Designing a minibinder against a VanZ family protein

The target was a VanZ family protein from a Cyclobacteriaceae bacterium.

Target sequence: MPIKNSSDNKFLKKIITYSAQLYFGWVFFIALLTLVPGRLLPHISWNFISVDKTVHILMFAVLTFLALTNSKFSARKLFGKWPVLLSITSTVFYGYVIELIQSFIPDRSYDLADLTADCVGTLVGYGLFLGTAKILQQRQ

Starting binder sequence: SLLAAMMRAGLRELARMIREARELRRRLRESGLSPEERRRALQEFYFRGLARIFRAMAEQVEKVFEADDQ

Structure prediction before any mutation:
């Protein structure tokens, strides 16, 4: 009995099974990371531009991946019978809402590069989804 | 529920982070450090606090995944 195959299949099945809960947990974490204002903490200067952009890319890639995985494979779909399009549009809209709200935070400046990073992250997540979906379909 | 566990863990660590931030600010005011040194200390504290929140939430995911294996 190949142990490696069994472990990989178990992990992927768990991600699919819990995809809706993981999605909302990740939405919550993004909100904490980007919206916890400096008035609860000391005024903090964002001096790590390249790290900050990488964080945005990673955050939205994971979010997009979870949403698309749920839409394709989960029995308990977040968006019902609506297609993959709703998963992508809701993710992009969430990114837009986050950046819009950030423009009202006195200690944070609006940065168009953040929106760009969010969009890049969405594309990366879509690519990751396509790769994993292709692998799963080949193993049928 | 995995979501409830994740949110509870995240909120618990956030509350801890806020309390520790108030204590750290008080200490830094009394320290004689320059304003720039105080700012950098608070920035490092903030990023470390977010990492703790992430780890706490990830631990709940690991626990649920392990329990599901049994």
């Amino acid at each position: 009995m190949p142990i490696k195959n069994s472990s990989d299949n178990k992990f992927l099945k768990k991600i699919i099974t819990y995809s809706a809960q993981l999605y909302f947990g990740w939405v919550f974490f993004i909100a904490l990371l980007t919206l916890v204002p400096g008035r609860l903490l000391p005024h903090i200067s964002w001096n790590f531009i390249s790290v900050d952009k990488t964080v945005h890319i990673l955050m939205f890639a994971v979010l997009t991946f979870l949403a698309l995985t749920n839409s394709k494979f989960s029995a308990r779909k977040l968006f019902g019978k609506w297609p993959v399009l709703l998963s992508i549009t809701s993710t992009v809209f969430y990114g837009y809402v986050i950046e819009l709200i950030q423009s009202f935070i006195p200690d944070r400046s609006y940065d168009l590069a953040d929106l760009t990073a969010d969009c890049v992250g969405t594309l990366v997540g879509y690519g990751l989804f396509l790769g994993t979906a292709k692998i799963l379909q080949q193993r049928q | 529920s995995l979501l409830a566990a994740m949110m509870r863990a995240g909120l618990r660590e956030l509350a801890r982070m806020i309390r520790e931030a108030r204590e750290l600010r008080r200490r830094l005011r009394e320290s004689g450090l320059s304003p720039e040194e105080r700012r950098r200390a608070l920035q490092e504290f903030y990023f470390r606090g977010l990492a703790r929140i992430f780890r706490a939430m990830a631990e709940q995911v690991e626990k649920v995944f392990e329990a599901d294996d049994q």

None of these binders was made or tested in a lab, so every structure and outcome below is a computed prediction.

Under L11M/Y46M/D68V, the predicted affinity moved downward from that of the starting design, which remained the baseline. The binder's Leu11 had rested against target Phe28, while its Tyr46 had touched target Leu41 and Ile44 and hydrogen-bonded to the backbone of Leu33. Binder Asp68 had only grazed the target. Methionine cannot replace tyrosine's hydroxyl, but the variant could not be placed reliably, and no single swap can take the blame.

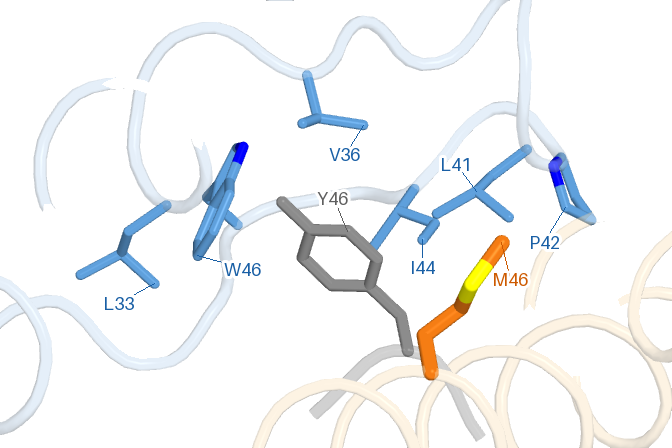
Y46M overlaid on the baseline pose near target Leu33, Leu41 and Ile44, with the old side chain in gray, the new one in orange and target residues in blue. Only one of the repeated predictions is pictured each time, with dashes for its possible hydrogen bonds; the text follows the consensus of the predictions, so the two can differ.

The binder bearing M7F/R25L/F47Y was predicted to engage the target less tightly than the baseline did. Of the original binder residues, only Met7 had made substantial contact, against target Phe28. A rigid ring may fit there less easily than flexible methionine, though three swaps and an uncertain pose left that unresolved.

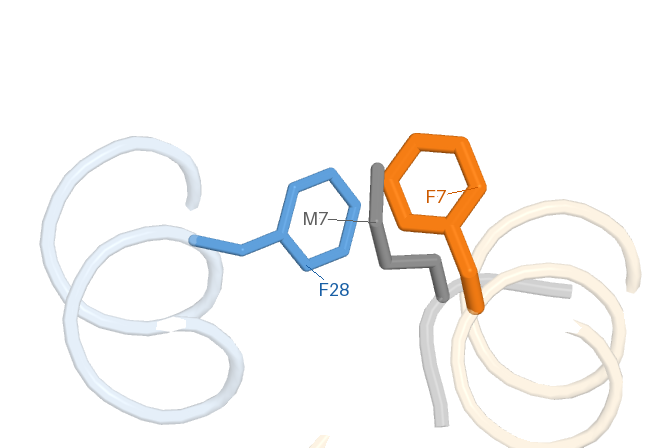
M7F overlaid on the baseline pose beside target Phe28.

The F65V variant probably bound worse, according to the prediction. Near the end of the binder's second helix, Phe65 had nestled among target Phe11, Lys14 and Tyr18, with a backbone hydrogen bond to Lys14. No dependable structure emerged for the variant, but valine is plausibly too short to cover that patch.

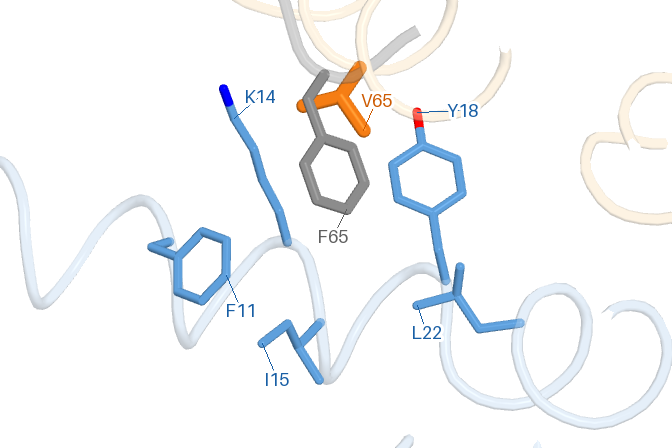
F65V overlaid on the baseline pose among target Phe11, Lys14, Ile15 and Tyr18.

Introduced into the binder, Y46I gave a computed affinity that was compromised. Isoleucine kept this second-helix position hydrophobic but had no hydroxyl to offer the backbone of target Leu33. That hydrogen bond may have mattered in this baseline, although the variant's placement was too uncertain to tell.

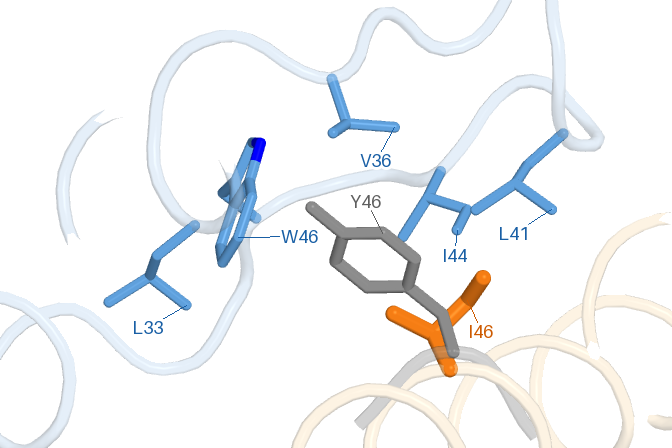
Y46I overlaid on the baseline pose near target Leu33, Leu41 and Ile44.

Predicted binding after D68N was, tentatively, reduced. The binder's Asp68 had only brushed target Lys14 and Tyr18, and the variant had no clear pose, so the contacts did not explain the loss. Removing a negative charge near the lysine is one possible cause.

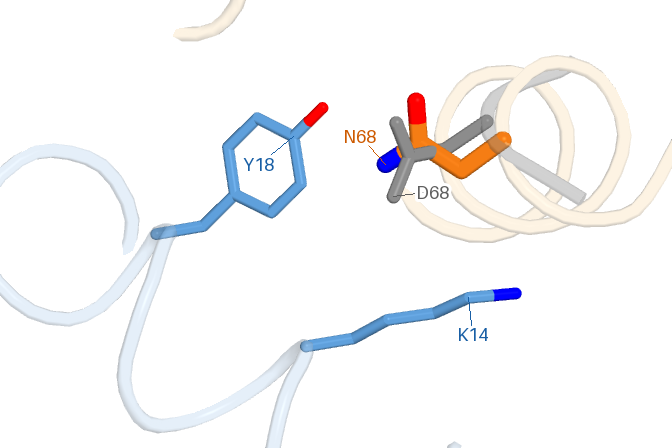
D68N overlaid on the baseline pose beside target Lys14 and Tyr18.

With L50S made, the binder was expected to bind worse. Leu50, midway along its second helix, had leaned on target Leu33. Small, polar serine would presumably cover that greasy side chain poorly, though its actual position could not be established.

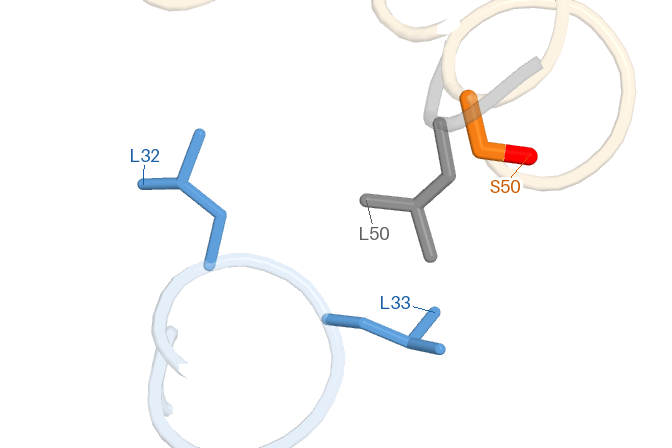
L50S overlaid on the baseline pose near target Leu32 and Leu33.

Under L14Y, the modelled affinity moved upward. Leu14, in the binder's first helix, had hardly reached target Leu32, whereas tyrosine settled against both Leu32 and the target's loop residue Val36. The longer side chain seems to have bridged a gap, and this design became the baseline.

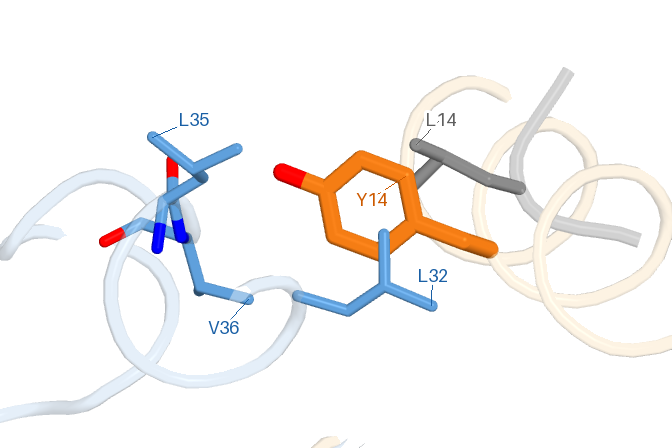
L14Y beside target Leu32, Leu35 and Val36.

The binder bearing L2E was predicted to engage the target far less tightly than the baseline did. Its Leu2 had lain against target Tyr18, Gln21 and Leu22, with a backbone hydrogen bond to Gln21. The glutamate variant had no trustworthy pose, suggesting that this baseline relied on a hydrophobic contact at the start of its first helix.

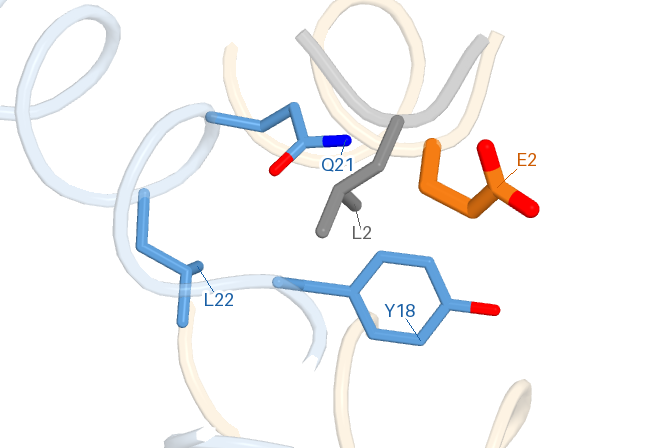
L2E near target Tyr18, Gln21 and Leu22.

The I18L variant probably bound about equally well, as modelled. Binder position 18 lost its hold on target Leu40, and binder Tyr14 left target Val36. Meanwhile, the binder's Gln43 reached target Leu40 and Leu41 and hydrogen-bonded to the backbone of target Arg39. The gains and losses may have cancelled, and the swap was not kept.

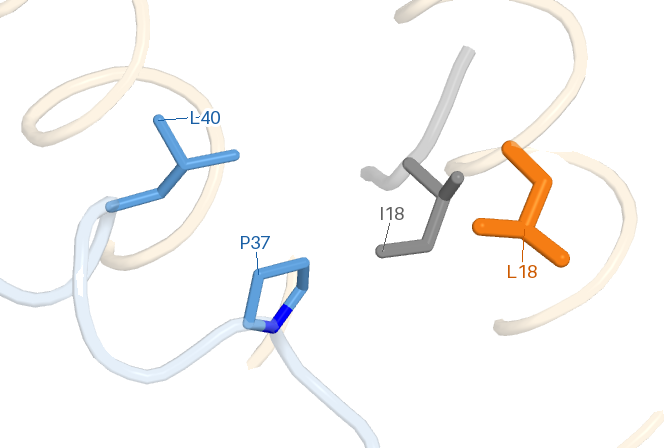
I18L beside target Pro37 and Leu40.

Introduced together, R22D/L50K/K63L gave an improved predicted affinity. Binder Arg22 had made no lasting contact, but aspartate there formed a salt bridge with target Arg39. Binder Lys50 still touched target Leu33, while giving up the contacts with Phe29 and Val55 that leucine had made in this baseline. Position 63 had no stable partner before or after. The new charge pair is an appealing explanation, but no design isolated it. All three swaps joined the baseline.

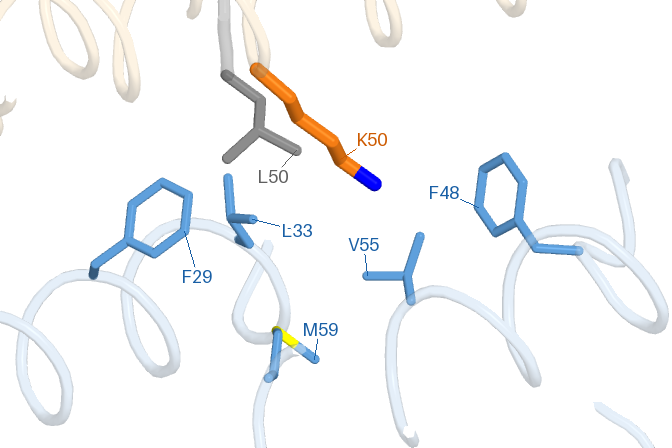
L50K with target Phe29, Leu33 and Val55.

Computed binding after L3S/Y14V/F65Y appeared greatly reduced, and the variant could not be positioned with any certainty. The binder's Leu3 had touched target Gln21 and Phe24, and its Tyr14 had met target Leu32 and hydrogen-bonded to the backbone of Leu35. Its Phe65 had sat among target Phe11, Lys14, Ile15 and Tyr18. Shrinking the first two side chains and adding a hydroxyl to the third could have disturbed several patches at once.

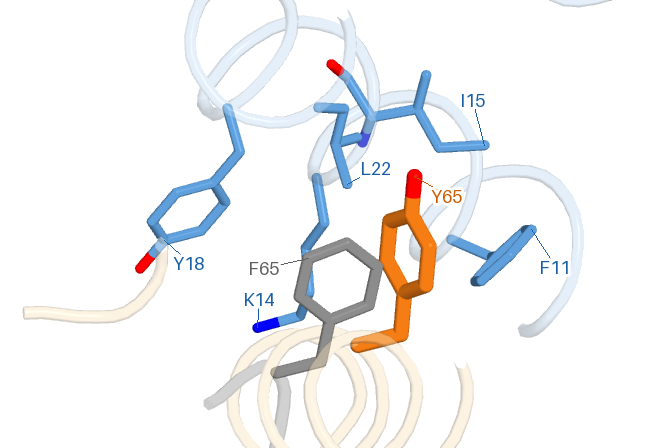
F65Y overlaid on the baseline pose among target Phe11, Lys14, Ile15 and Tyr18.

With Y46I made on the current baseline, the binder was expected to bind better, and the swap was carried forward. By now, binder Tyr46 touched only target Ile44 and no longer bonded to Leu33. Isoleucine met target Leu40 instead, as did the binder's Ala21 and Leu42, while the binder's Arg39 reached target Pro42. The same swap had hurt the starting design, perhaps because tyrosine then had a hydrogen bond to lose. Here it seems to have let a hydrophobic cluster form around the target's Leu40.

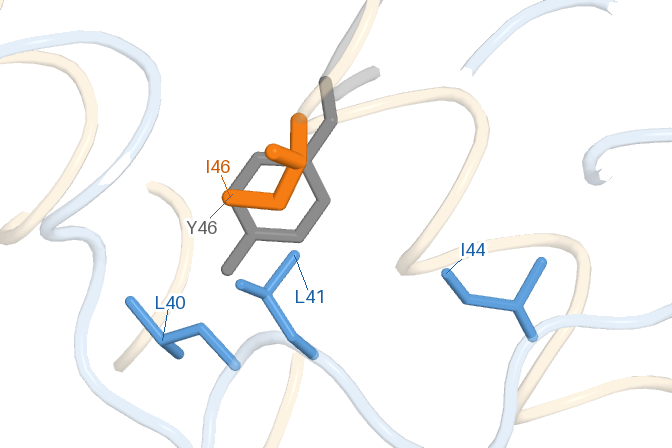
Y46I with target Leu40, Leu41 and Ile44.

Under L42E/I46Q/K50Y, the predicted affinity moved downward. Binder Glu42 gained a hydrogen bond to target His43, and binder Gln46 gained one to the backbone of target Ser45, but both positions let go of target Leu40. Binder Tyr50 touched target Leu33 and bonded to its backbone, just as lysine did in this baseline. Elsewhere, contact with target Val36 returned, while the binder's Arg39, Phe47 and Ile53 each lost a partner. The new polar bonds apparently did not repay the lost packing, though the swaps' effects could not be separated.

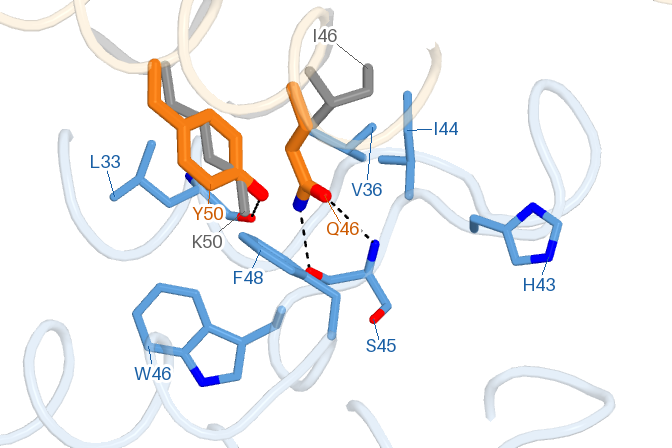
K50Y and I46Q with target Leu33, Ile44, Ser45 and Phe48.

The binder bearing I46E engaged the target less tightly than the baseline did in the prediction. Glutamate touched target Leu41 in place of Leu40. Although binder Arg25 picked up Leu40, binder Ala21 lost it, Ile18 left target Pro37, and Tyr14 lost its bond to target Leu35. This single swap supported the idea that the cluster depended on a hydrophobic residue at position 46.

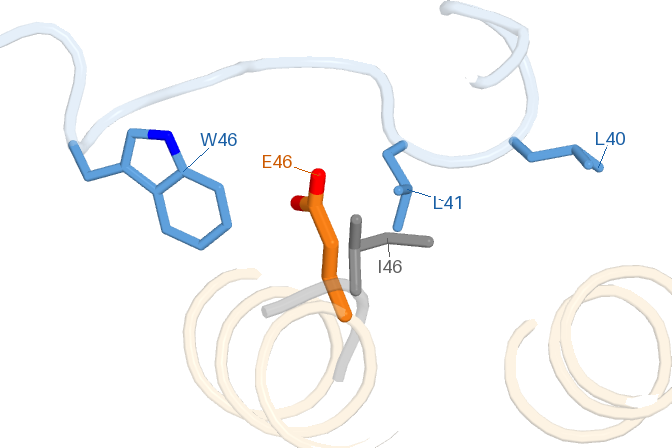
I46E near target Leu40, Leu41 and Trp46.

The L3F variant was modelled as probably binding about equally well. Phenylalanine preserved leucine's contacts with target Gln21 and Phe24, including the backbone hydrogen bond to Gln21, and also reached target Gly25. There seemed to be room for the ring but little reward, so the binder kept Leu3.

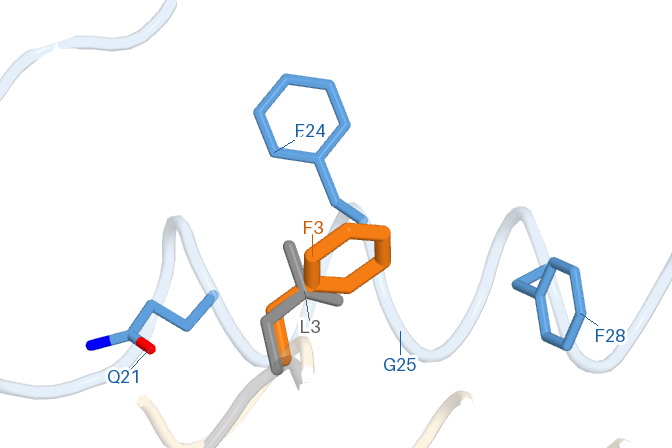
L3F beside target Gln21, Phe24 and Gly25.

Introduced into the binder, F65W gave a computed affinity that was roughly conserved. Tryptophan stayed against target Phe11, Lys14 and Tyr18, losing Ile15 while gaining a backbone hydrogen bond to Lys14. Another large aromatic could apparently do the same job, and the baseline retained Phe65.

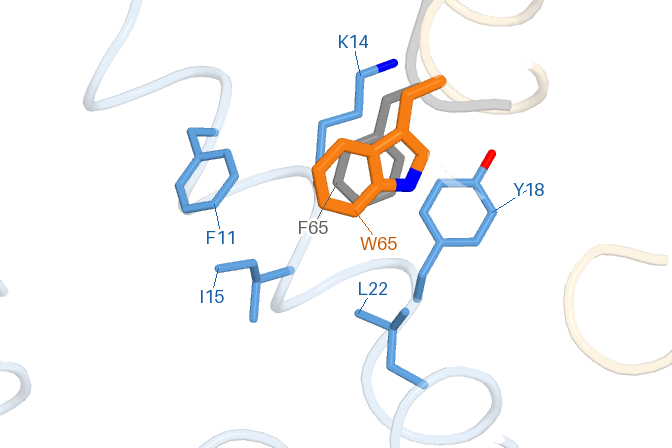
F65W among target Phe11, Lys14, Ile15 and Tyr18.

Predicted binding after Y14L/E44A/R48E looked sharply reduced. Binder Leu14 touched target Val36 but lacked tyrosine's contact with Leu32 and its bond to the Leu35 backbone. Binder Ala44 lost glutamate's contact with target Phe48, while binder position 48 had no consistent partner either way. The binder's Ile18, Leu42 and Phe47 also slipped off target Pro37, Leu40 and Val51, respectively. Undoing L14Y likely contributed, but the other swaps may have too.

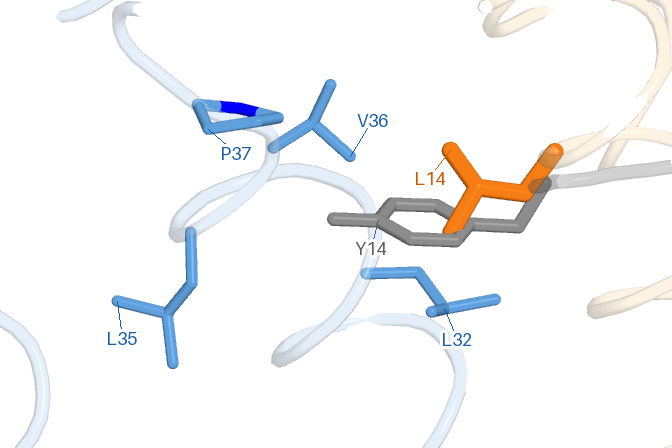
Y14L with target Leu32, Leu35, Val36 and Pro37.

With L2E made on the current baseline, the binder was expected to bind about equally well. Glutamate only skimmed target Gln21, giving up leucine's contacts with Tyr18 and Leu22. The binder's Leu3 also lost target Gln21, and its Met6 lost target Leu22. These losses did not explain why a previously damaging swap was now tolerated, although a firmer hold elsewhere may have made this end less important. The swap was not kept.

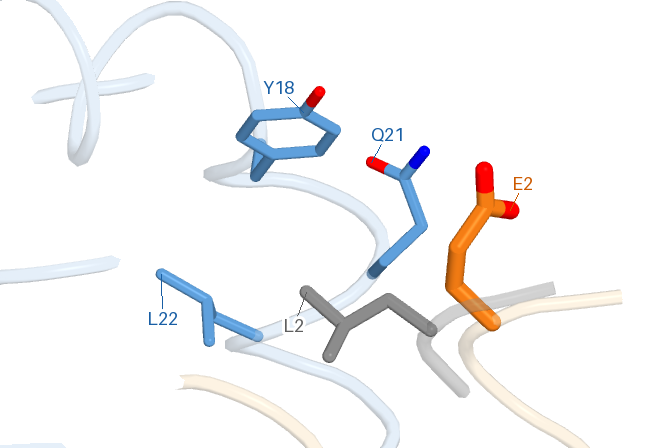
L2E beside target Tyr18, Gln21 and Leu22.

The best design overall carried L14Y/R22D/Y46I/L50K/K63L. It was predicted to bind far better than the starting design, and its interface was modelled with confidence.

Final binder sequence: SLLAAMMRAGLREYARMIREADELRRRLRESGLSPEERRRALQEFIFRGKARIFRAMAEQVELVFEADDQ

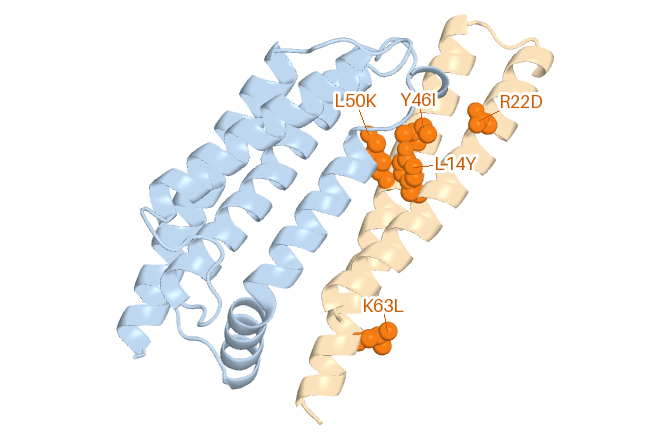
The whole final complex, with the target in pale blue, the binder in pale orange and the side chains changed from the start as orange spheres.

For this target, the predictions favored a long, mostly hydrophobic binding face spread over both binder helices. At one end, they preferred phenylalanine or tryptophan at binder position 65, against target Phe11, Lys14 and Tyr18. Through the middle, the binder's Met7, Leu11, Ile53, Phe54 and Met57 covered target Trp26, Phe28 and Phe29, although none was varied alone. Tyrosine suited binder position 14, where it could reach both target Leu32 and the Leu35 backbone. Position 50 seemed to need a side chain long enough to cover target Leu33, as leucine and lysine did. At the other end, the favored arrangement gathered the binder's Ile18, Ala21, Leu42 and Ile46 around target Leu40, with binder Asp22 pairing with target Arg39.

The predictions argued against small side chains at binder positions 50 and 65, against glutamate in the cluster around target Leu40, and against trading binder Asp68 for asparagine. They also favored retrying swaps once the interface had shifted: Y46I went from harmful to helpful, and L2E from very harmful to tolerated, as the rest of the binder changed.